Researcher: The target is a DUF2007 domain-containing protein from Bacteroidota: MEENEDYKRIYTGPTVIIKMLQSHLEEVDIYPIVKDNLSSGTWGGFGGVPGMIQLFVHRDEYDKAEKIVEDVLKNMESE

The starting antibody Fv, numbered sequentially along each chain (H: heavy, L: light): VH: QVQLVQSGAEVKKPGASVKVSCKASGYILDSDRMHWVRQAPGQGLEWMGEIKLSTGLVNYNEKFNTRVTMTRDTSTSTVYMELSSLRSEDTAVYYCVLGRKDDDGLRLLYWGQGTTVTVSS VL: DIQLTQSPSFLSASVGDRVTITCSASTSSNSFEWYQQKPGKAPKLLIYTVSNLHSGVPSRFSGSGSGTEFTLTISSLQPEDFATYYCHQYYGGLPTFGQGTKLEIK

Backbone model:
């Protein structure tokens, strides 16, 4: 996927985490774009690890989305 | 009052990696982030990325996304920036910077002393 | 793409002069700051959120602006103000610096 200049990557990780983040973001009307690097062939940061997915949000929503992502990830660690 | 102390100067060959450390001391808020900013000789400031100290969540400048890794060690109050596949244009002073983002915007409040990285054959 | 363009890139002035540096932004974010850097040293925050003076910064420094045009003013230039000045803006997860303005004292 060619990111247009208005979208920013906010998380990279396994599919189960991506779906959880997507669900939480959609509850507040933030609709992220999900990119699967294995299917695109353009990303090599994690060397083809299955389930490594990128999550993008619009820059106008980035700060709100980042707080949600951080809260979700923090709650997973504390449990 | 926060103090940031960085690791010493590095000389590297093209293709190598460098890992710069930044040890923080003082009063640090849960919302604080460690930023990395570099400055090539005679050039301006270039933001490389940030790591949130409380969660380890990273945000990289897309220019460096495939080559930069930022990590933290909470037990030693130290953050690390690793830059791989070094090129001569990566020669610069690298600063760690404690940044605070709130209703007053993003303030880059406390700067380390800088670490000179020289990449030459 | 977010860009900041400072003007002028180089400025020579005398002690006591009023100096103005401008920065043109591609976005209107008010997360907008000015930093001072002296040779061989790390930058220091001067102004945050367009116009707020950071603690310990002399009152001869001031910031203003709205929309996409921002200014830093030094009301009476002092010898210790010889430095390079950078504007900075944050928008959508991206901190961006201007190219810098080198201020020399005649």
């Amino acid at each position: 996927m060619e990111e247009n200049e208005d979208y920013k990557r906010i998380y990279t990780g396994p599919t189960v985490i991506i779906k959880m983040l997507q669900s939480h973001l959609e509850e507040v009307d933030i609709y992220p774009i999900v990119k699967d690097n294995l299917s695109s062939g353009t990303w090599g940061g994690f060397g083809g690890v299955p389930g490594m997915i990128q999550l993008f949000v619009h820059r106008d929503e980035y700060d709100k989305a980042e707080k949600i992502v951080e809260d979700v990830l923090k709650n997973m660690e504390s449990e | 009052q926060v103090q940031l102390v960085q690791s010493g100067a590095e000389v590297k060959k093209p293709g190598a990696s460098v890992k710069v450390s930044c040890k923080a001391s003082g009063y640090i808020l849960d919302s604080d982030r460690m930023h990395w900013v570099r400055q090539a000789p005679g050039q301006g400031l270039e933001w490389m990325g940030e790591i949130k100290l409380s969660t380890g969540l990273v945000n990289y400048n897309e220019k460096f996304n495939t080559r930069v890794t930022m990590t933290r060690d909470t037990s030693t109050s130290t953050v690390y920036m690793e830059l791989s596949s070094l090129r001569s244009e990566d020669t610069a002073v690298y600063y760690c910077v404690l940044g605070r983002k709130d209703d007053d915007g993003l303030r880059l409040l406390y700067w380390g002393q800088g670490t000179t990285v020289t990449v030459s054959s | 793409d977010i860009q900041l363009t400072q003007s002028p890139s180089f400025l020579s002035a005398s002690v006591g002069d009023r100096v103005t540096i401008t920065c043109s932004a591609s976005t209107s974010s008010n997360s907008f700051e000015w930093y001072q850097q002296k040779p061989g040293k790390a930058p220091k925050l001067l102004i945050y959120t367009v116009s707020n003076l950071h603690s310990g910064v002399p009152s001869r420094f001031s910031g203003s602006g709205s929309g996409t045009e921002f200014t830093l003013t030094i009301s009476s230039l002092q010898p210790e103000d010889f430095a390079t000045y950078y504007c900075h803006q944050y928008y959508g997860g991206l901190p961006t610096f201007g190219q810098g303005t080198k201020l020399e004292i005649k």

Modeller: Every structure and outcome here comes from a computational model, and nothing is measured in a lab.

Researcher: The first variant is H:R33Y + L:Y90I + L:L94A. H:Arg33 in CDR-H1 forms salt bridges with target Glu66 and Glu70. In CDR-L3, L:Tyr90 hydrogen-bonds to target Asp63, and L:Leu94 grazes target Arg59. What happens?

Modeller: It is less likely to bind, by the model, and cannot be placed reliably on the target. Losing a positive charge and a hydroxyl beside acidic residues may be the cause, though the substitutions cannot be judged separately. The start remains the running best.

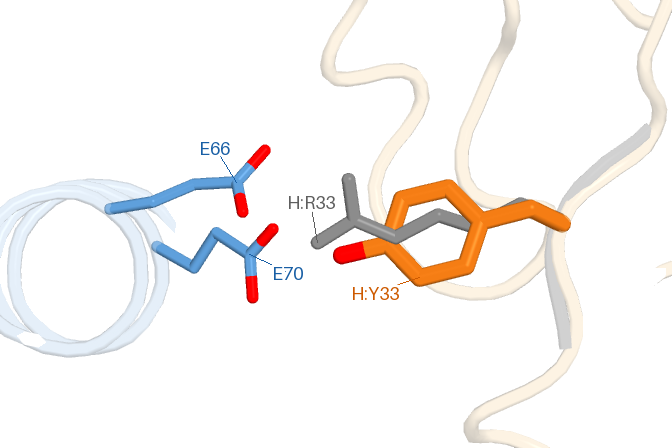
H:R33Y by target Glu66 and Glu70, overlaid on the earlier pose, with the old side chain gray, the new one orange and target residues blue. In every panel, a dashed line is a polar contact in that particular model; only those that persist from model to model count as bonds in the text.

Researcher: What about H:K52L + H:T55V + H:V58P, all in CDR-H2? H:Lys52 lies against target Glu70 in a salt bridge, H:Thr55 brushes target Glu77, and H:Val58 has no lasting contact.

Modeller: The model finds this more likely to bind, and it becomes the running best. H:Leu52 still rests against Glu70, without the charge pair, while H:Val55 settles against target Leu73, Lys74 and Glu77. H:Pro58 makes no consistent contact. Elsewhere, H:Leu57 leaves Glu70, and L:Asp1 comes near the like-charged target Glu5. Nonpolar packing on the helix, including the carbon stems of its charged residues, plausibly outweighs the lost salt bridge, but the credit belongs to the set.

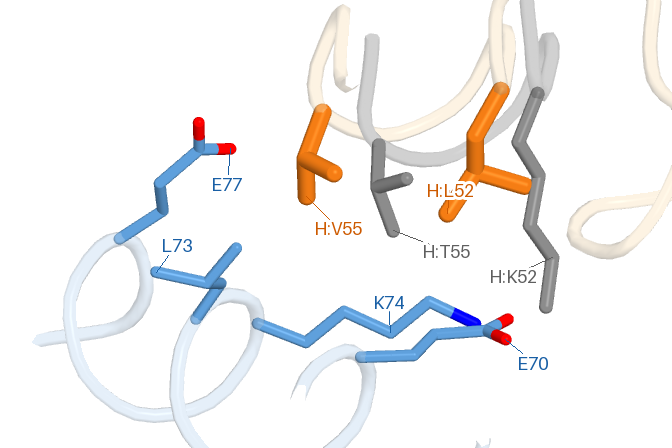
H:T55V and H:K52L with target Glu70, Leu73, Lys74 and Glu77.

Researcher: On that background, take H:S31N + H:N59M + L:Y91L. H:Ser31 in CDR-H1 has no regular partner, H:Asn59 in CDR-H2 hydrogen-bonds to target Lys8, and L:Tyr91 in CDR-L3 lies against target Asp60 and hydrogen-bonds to it.

Modeller: Binding is predicted to be far less likely, and no dependable pose emerges. Methionine and leucine cannot replace those side-chain hydrogen bonds, which may explain it. The running best stands.

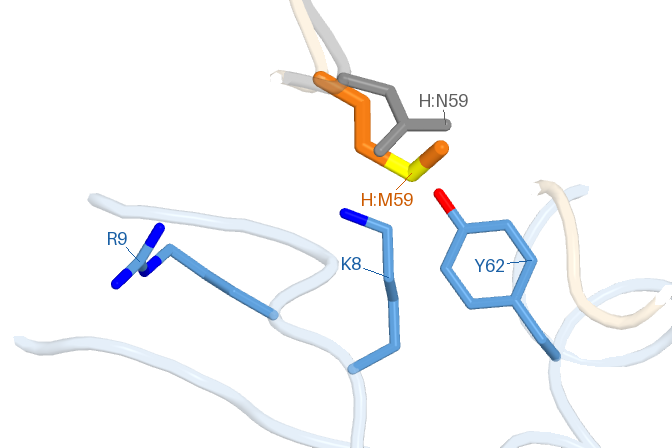
H:N59M near target Lys8, Arg9 and Tyr62, overlaid on the earlier pose.

Researcher: And H:K101N alone? This CDR-H3 lysine forms a salt bridge with target Glu66.

Modeller: By the model, it is much less likely to bind, with its placement uncertain, so the lysine stays. Asparagine is shorter and neutral, and this acidic stretch of helix probably needs both reach and positive charge.

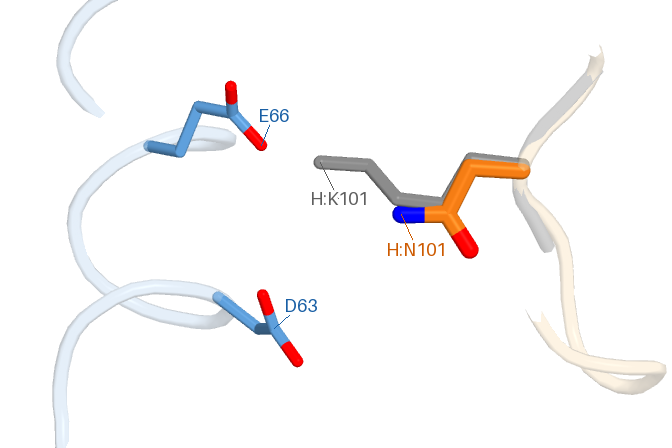
H:K101N near target Asp63 and Glu66, overlaid on the earlier pose.

Researcher: How does L:G92W fare? The backbone of this CDR-L3 glycine hydrogen-bonds to target Arg59.

Modeller: Its predicted chance of binding falls sharply, and the model settles on no clear arrangement. A backbone bond can depend on the side chain: tryptophan may crowd the approach or disfavor a loop shape that glycine allows. Glycine is kept.

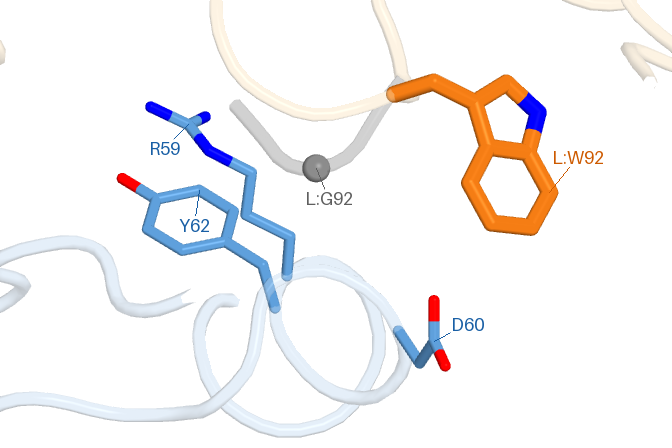
L:G92W near target Arg59, Asp60 and Tyr62, overlaid on the earlier pose.

Researcher: H:V55T restores the original threonine while keeping H:Leu52 and H:Pro58. The valine sits against target Leu73, Lys74 and Glu77.

Modeller: That variant is far less likely to bind, by the model, and has no trustworthy pose. Threonine has nearly valine's shape, with a hydroxyl in place of a methyl, so the patch appears to prefer a nonpolar surface. This isolates the valine's importance alongside H:Leu52 and H:Pro58, and it stays.

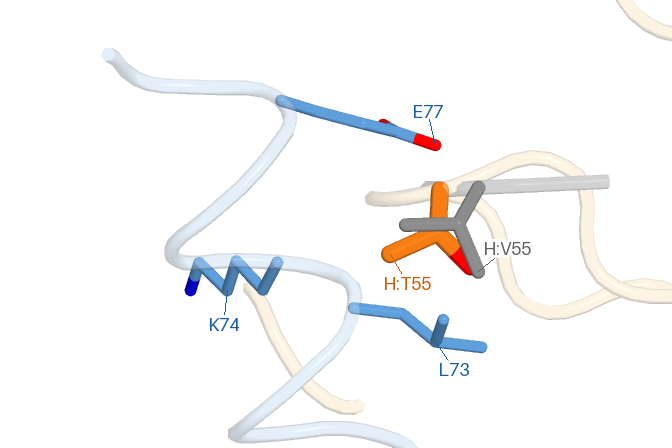
H:V55T with target Leu73, Lys74 and Glu77.

Researcher: Consider H:L57M + H:K101R + L:Y91K. H:Leu57 in CDR-H2 nestles against target Tyr11 and Leu73, H:Lys101 pairs with target Glu66, and L:Tyr91 bonds to target Asp60.

Modeller: The model rates binding much less likely and cannot position the antibody with confidence. Methionine stays hydrophobic and arginine stays positive, but their shapes differ, and lysine lacks tyrosine's ring. Any of these could disturb the fit, and none is carried forward.

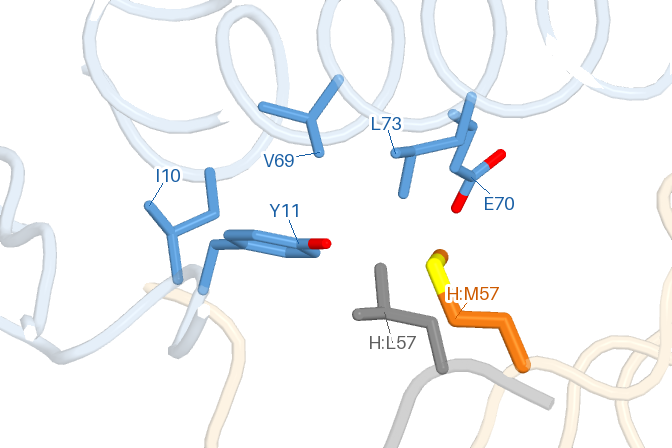
H:L57M among target Ile10, Tyr11, Val69, Glu70 and Leu73.

Researcher: Next is H:V55A + H:D103G + L:Y90V. H:Val55 covers the patch around target Leu73, H:Asp103 in CDR-H3 has a salt bridge to target Lys67, and L:Tyr90 leans on and hydrogen-bonds to target Asp63.

Modeller: This is also far less likely to bind in the prediction, with the complex unresolved. Every side chain shrinks, so lost packing and lost polar partners could both contribute. The running best is unchanged.

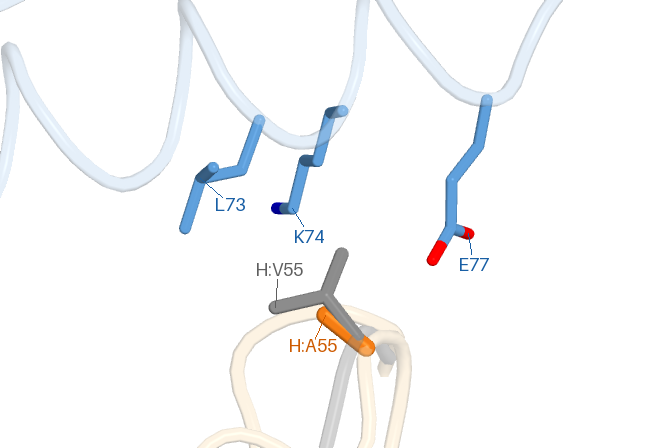
H:V55A near target Leu73, Lys74 and Glu77, overlaid on the earlier pose.

Researcher: What of H:V55S + H:L57R + L:Y91S? The heavy-chain residues share target Leu73, with H:Leu57 also touching target Tyr11, while L:Tyr91 meets target Asp60.

Modeller: Modelled binding becomes much less likely, without a credible pose, so the set is dropped. It puts polar and charged groups on a hydrophobic patch, which is probably costly, and serine may be too short to reach Asp60.

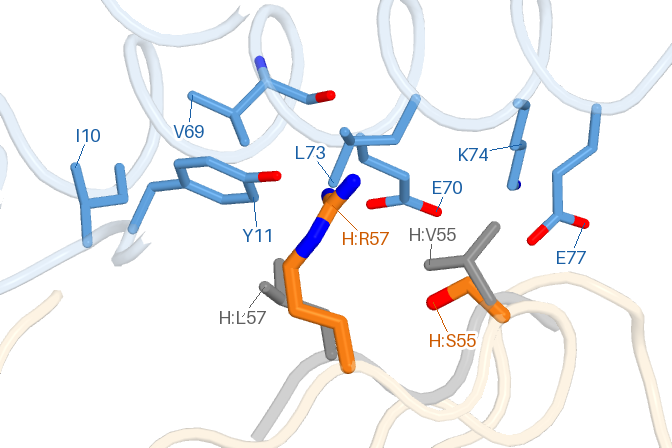
H:L57R and H:V55S near target Tyr11, Glu70, Leu73 and Lys74, overlaid on the earlier pose.

Researcher: Now H:V55L + H:N59V + L:G92Q. The existing residues supply packing around target Leu73, a hydrogen bond to target Lys8 and the backbone bond to target Arg59, respectively.

Modeller: The prediction makes this one far less likely to bind and leaves its orientation in doubt. Leucine keeps the nonpolar character, but its effect cannot be separated from losing the asparagine's amide and replacing the glycine. None is adopted.

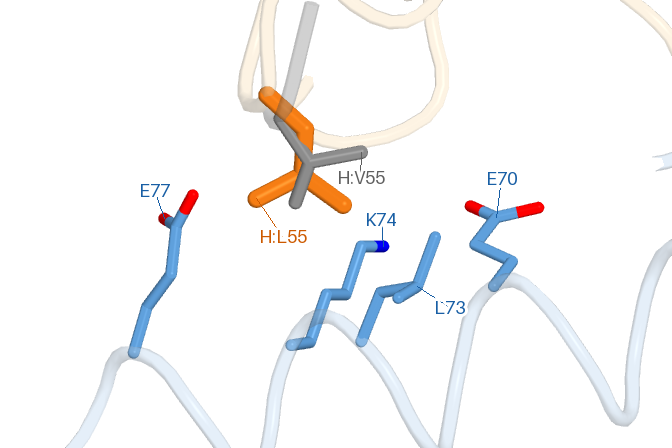
H:V55L near target Glu70, Leu73, Lys74 and Glu77, overlaid on the earlier pose.

Researcher: And H:V55I + L:G92E + L:L94F? H:Val55 rests on the target helix around Leu73, L:Gly92 bonds to target Arg59, and L:Leu94 only skims that arginine.

Modeller: Again the model finds binding much less likely, with no firm placement. Glutamate might pair with Arg59, but it also adds bulk and a negative charge near target Asp60. The isoleucine and phenylalanine remain untested alone, and the running best holds.

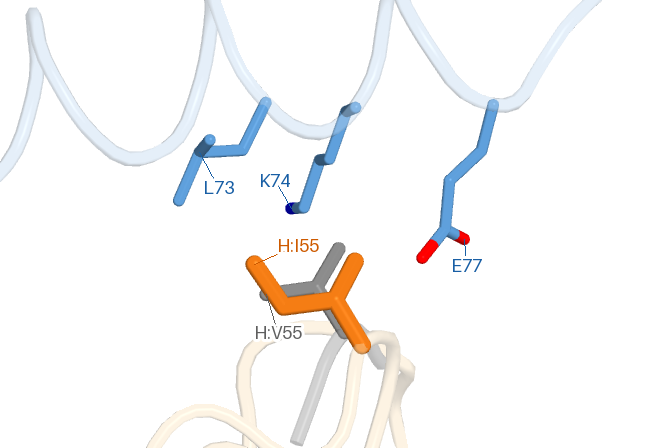
H:V55I near target Leu73, Lys74 and Glu77, overlaid on the earlier pose.

Researcher: What does H:R33S do by itself? The arginine bridges to target Glu66 and Glu70.

Modeller: It makes the antibody far less likely to bind, by the model, and the pose becomes unreliable. Like the earlier tyrosine, serine offers a hydroxyl but no charge, suggesting that these glutamates need a positive partner. Arginine stays.

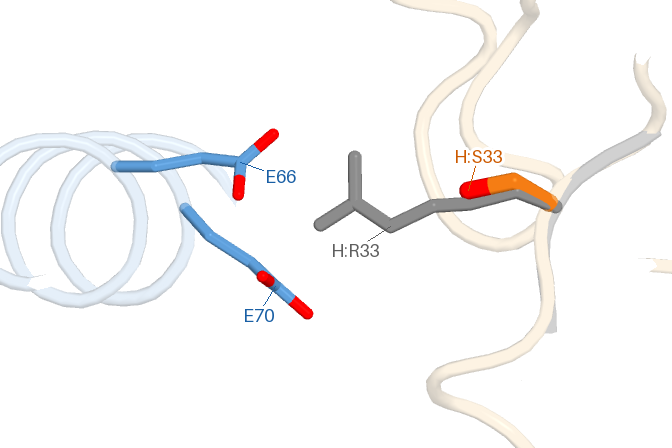
H:R33S near target Glu66 and Glu70, overlaid on the earlier pose.

Researcher: L:F32I changes a CDR-L1 residue that has no persistent contact with the target. What is the result?

Modeller: Predicted binding is much less likely, and no convincing complex forms. Target contacts do not explain this; the ring may support neighboring loops from within the antibody. Phenylalanine is retained.

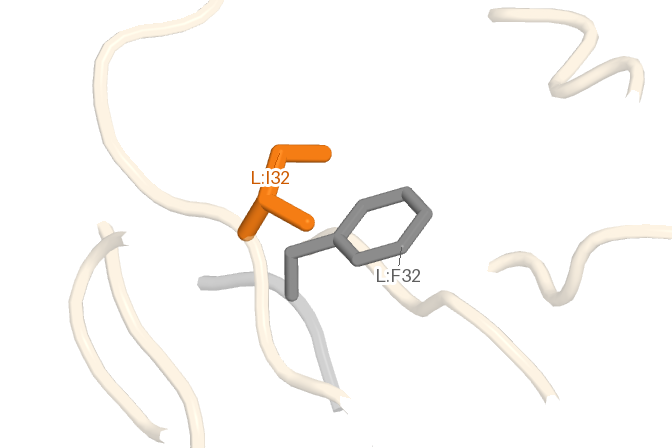
L:F32I, with no target residue near enough to draw.

Researcher: How about H:D30Q? This CDR-H1 aspartate forms a salt bridge with target Lys74.

Modeller: The model judges it far less likely to bind and is unsure where it sits. Glutamine can hydrogen-bond but is neutral, so the missing negative charge is a likely cause. Aspartate remains.

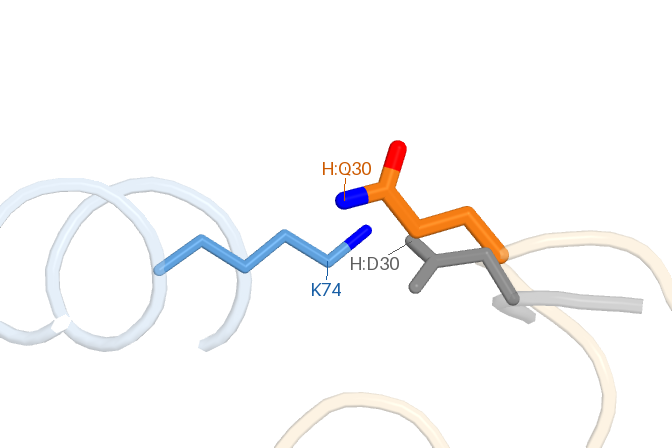
H:D30Q with target Lys74.

Researcher: Take L:G92Y, at the glycine whose backbone bonds to target Arg59.

Modeller: Here too the computed likelihood of binding drops steeply, with no well-defined pose. Together with tryptophan, and the glutamine and glutamate in combined variants, this suggests limited room or a need for glycine's flexibility. The running best keeps it.

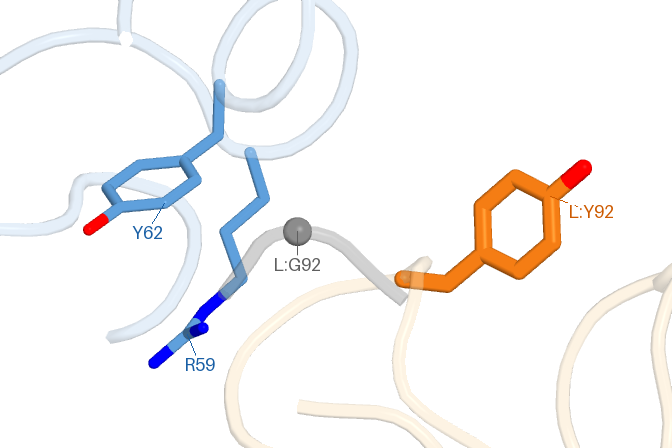
L:G92Y near target Arg59 and Tyr62, overlaid on the earlier pose.

Researcher: What about L:L94Q? This CDR-L3 leucine makes only glancing contact with target Arg59.

Modeller: It is far more likely to bind, by the model, and becomes the running best. L:Gln94 only brushes target Lys8 and Arg59, but the heavy-chain contacts shift. H:Ser54 gains a hydrogen bond to target Glu70, and H:Val55 trades target Glu77 for Glu70. H:Arg33 loses its bridge to Glu70, H:Asp30 comes near that like charge, and H:Leu57 leaves target Leu73. A polar amide may suit this charged edge better than a hydrophobic side chain, though such light contact does not explain the size of the gain.

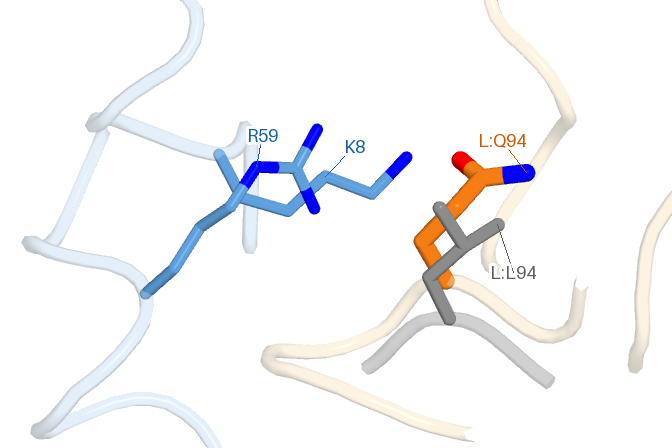
L:L94Q with target Lys8 and Arg59.

Researcher: From there, consider H:D30N + H:V55N + L:G92M. H:Asp30 pairs with target Lys74 while lying near target Glu70, H:Val55 presses on target Glu70, Leu73 and Lys74, and L:Gly92 keeps its backbone bond to target Arg59.

Modeller: Binding becomes much less likely in the model, and the placement is uncertain. Neutralizing H:Asp30 could ease repulsion from Glu70, but it also forfeits the salt bridge. A polar residue at H:55 and a side chain at L:92 may add to the cost. The set is not kept.

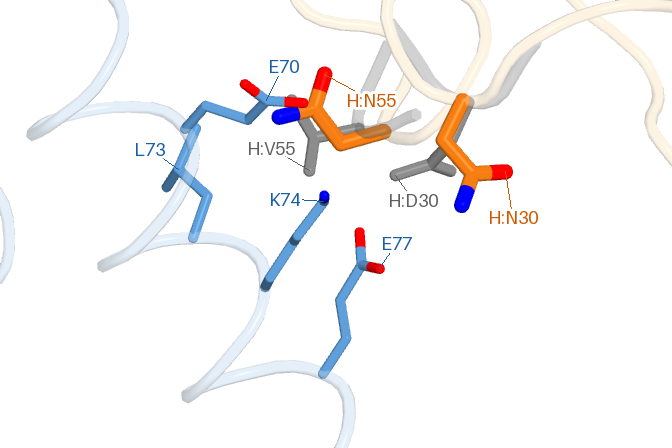
H:D30N and H:V55N near target Glu70, Leu73, Lys74 and Glu77, overlaid on the earlier pose.

Researcher: Which design is best overall?

Modeller: The one carrying H:K52L + H:T55V + H:V58P + L:L94Q. By the model, it is far more likely to bind than the start, and its interface is confidently predicted.

Its sequence is: VH: QVQLVQSGAEVKKPGASVKVSCKASGYILDSDRMHWVRQAPGQGLEWMGEILLSVGLPNYNEKFNTRVTMTRDTSTSTVYMELSSLRSEDTAVYYCVLGRKDDDGLRLLYWGQGTTVTVSS VL: DIQLTQSPSFLSASVGDRVTITCSASTSSNSFEWYQQKPGKAPKLLIYTVSNLHSGVPSRFSGSGSGTEFTLTISSLQPEDFATYYCHQYYGGQPTFGQGTKLEIK

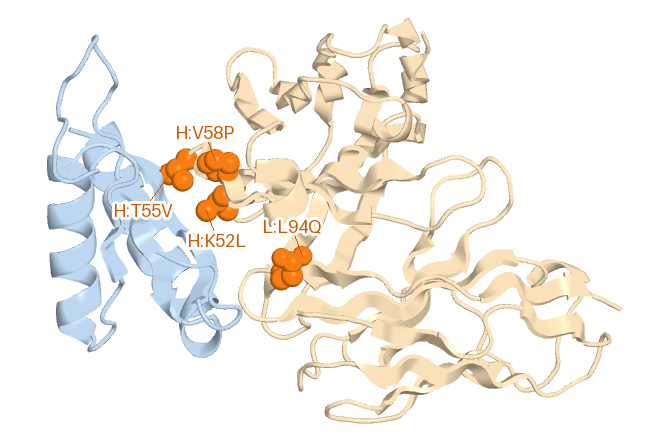
The final complex, with the target pale blue, the binder pale orange and side chains that differ from the start as orange spheres.

Researcher: What does this target want from a binder?

Modeller: The predictions favor matched charges along its helical face: positive H:Arg33 and H:Lys101 at target Glu66, with the lysine also reaching target Asp63, and negative H:Asp30 at target Lys74. Alongside these, they favor nonpolar packing, with H:Val55 on target Glu70, Leu73 and Lys74, H:Leu52 on Glu70, and H:Leu57 on target Tyr11.

In CDR-L3, they favor glycine at L:92 for the backbone bond to target Arg59, and glutamine over leucine at L:94. L:Tyr90, L:Tyr91 and H:Asn59 hydrogen-bond to target Asp63, Asp60 and Lys8, respectively, and seem worth keeping, although they were changed only in combinations. The framework contributes too, with H:Glu62 pairing with target Arg9 and H:Arg72 with target Glu77.

The predictions argue against neutralizing H:30, H:33 or H:101, making H:55 polar, adding bulk at L:92, or assuming that a residue away from the target, such as L:Phe32, is free to change.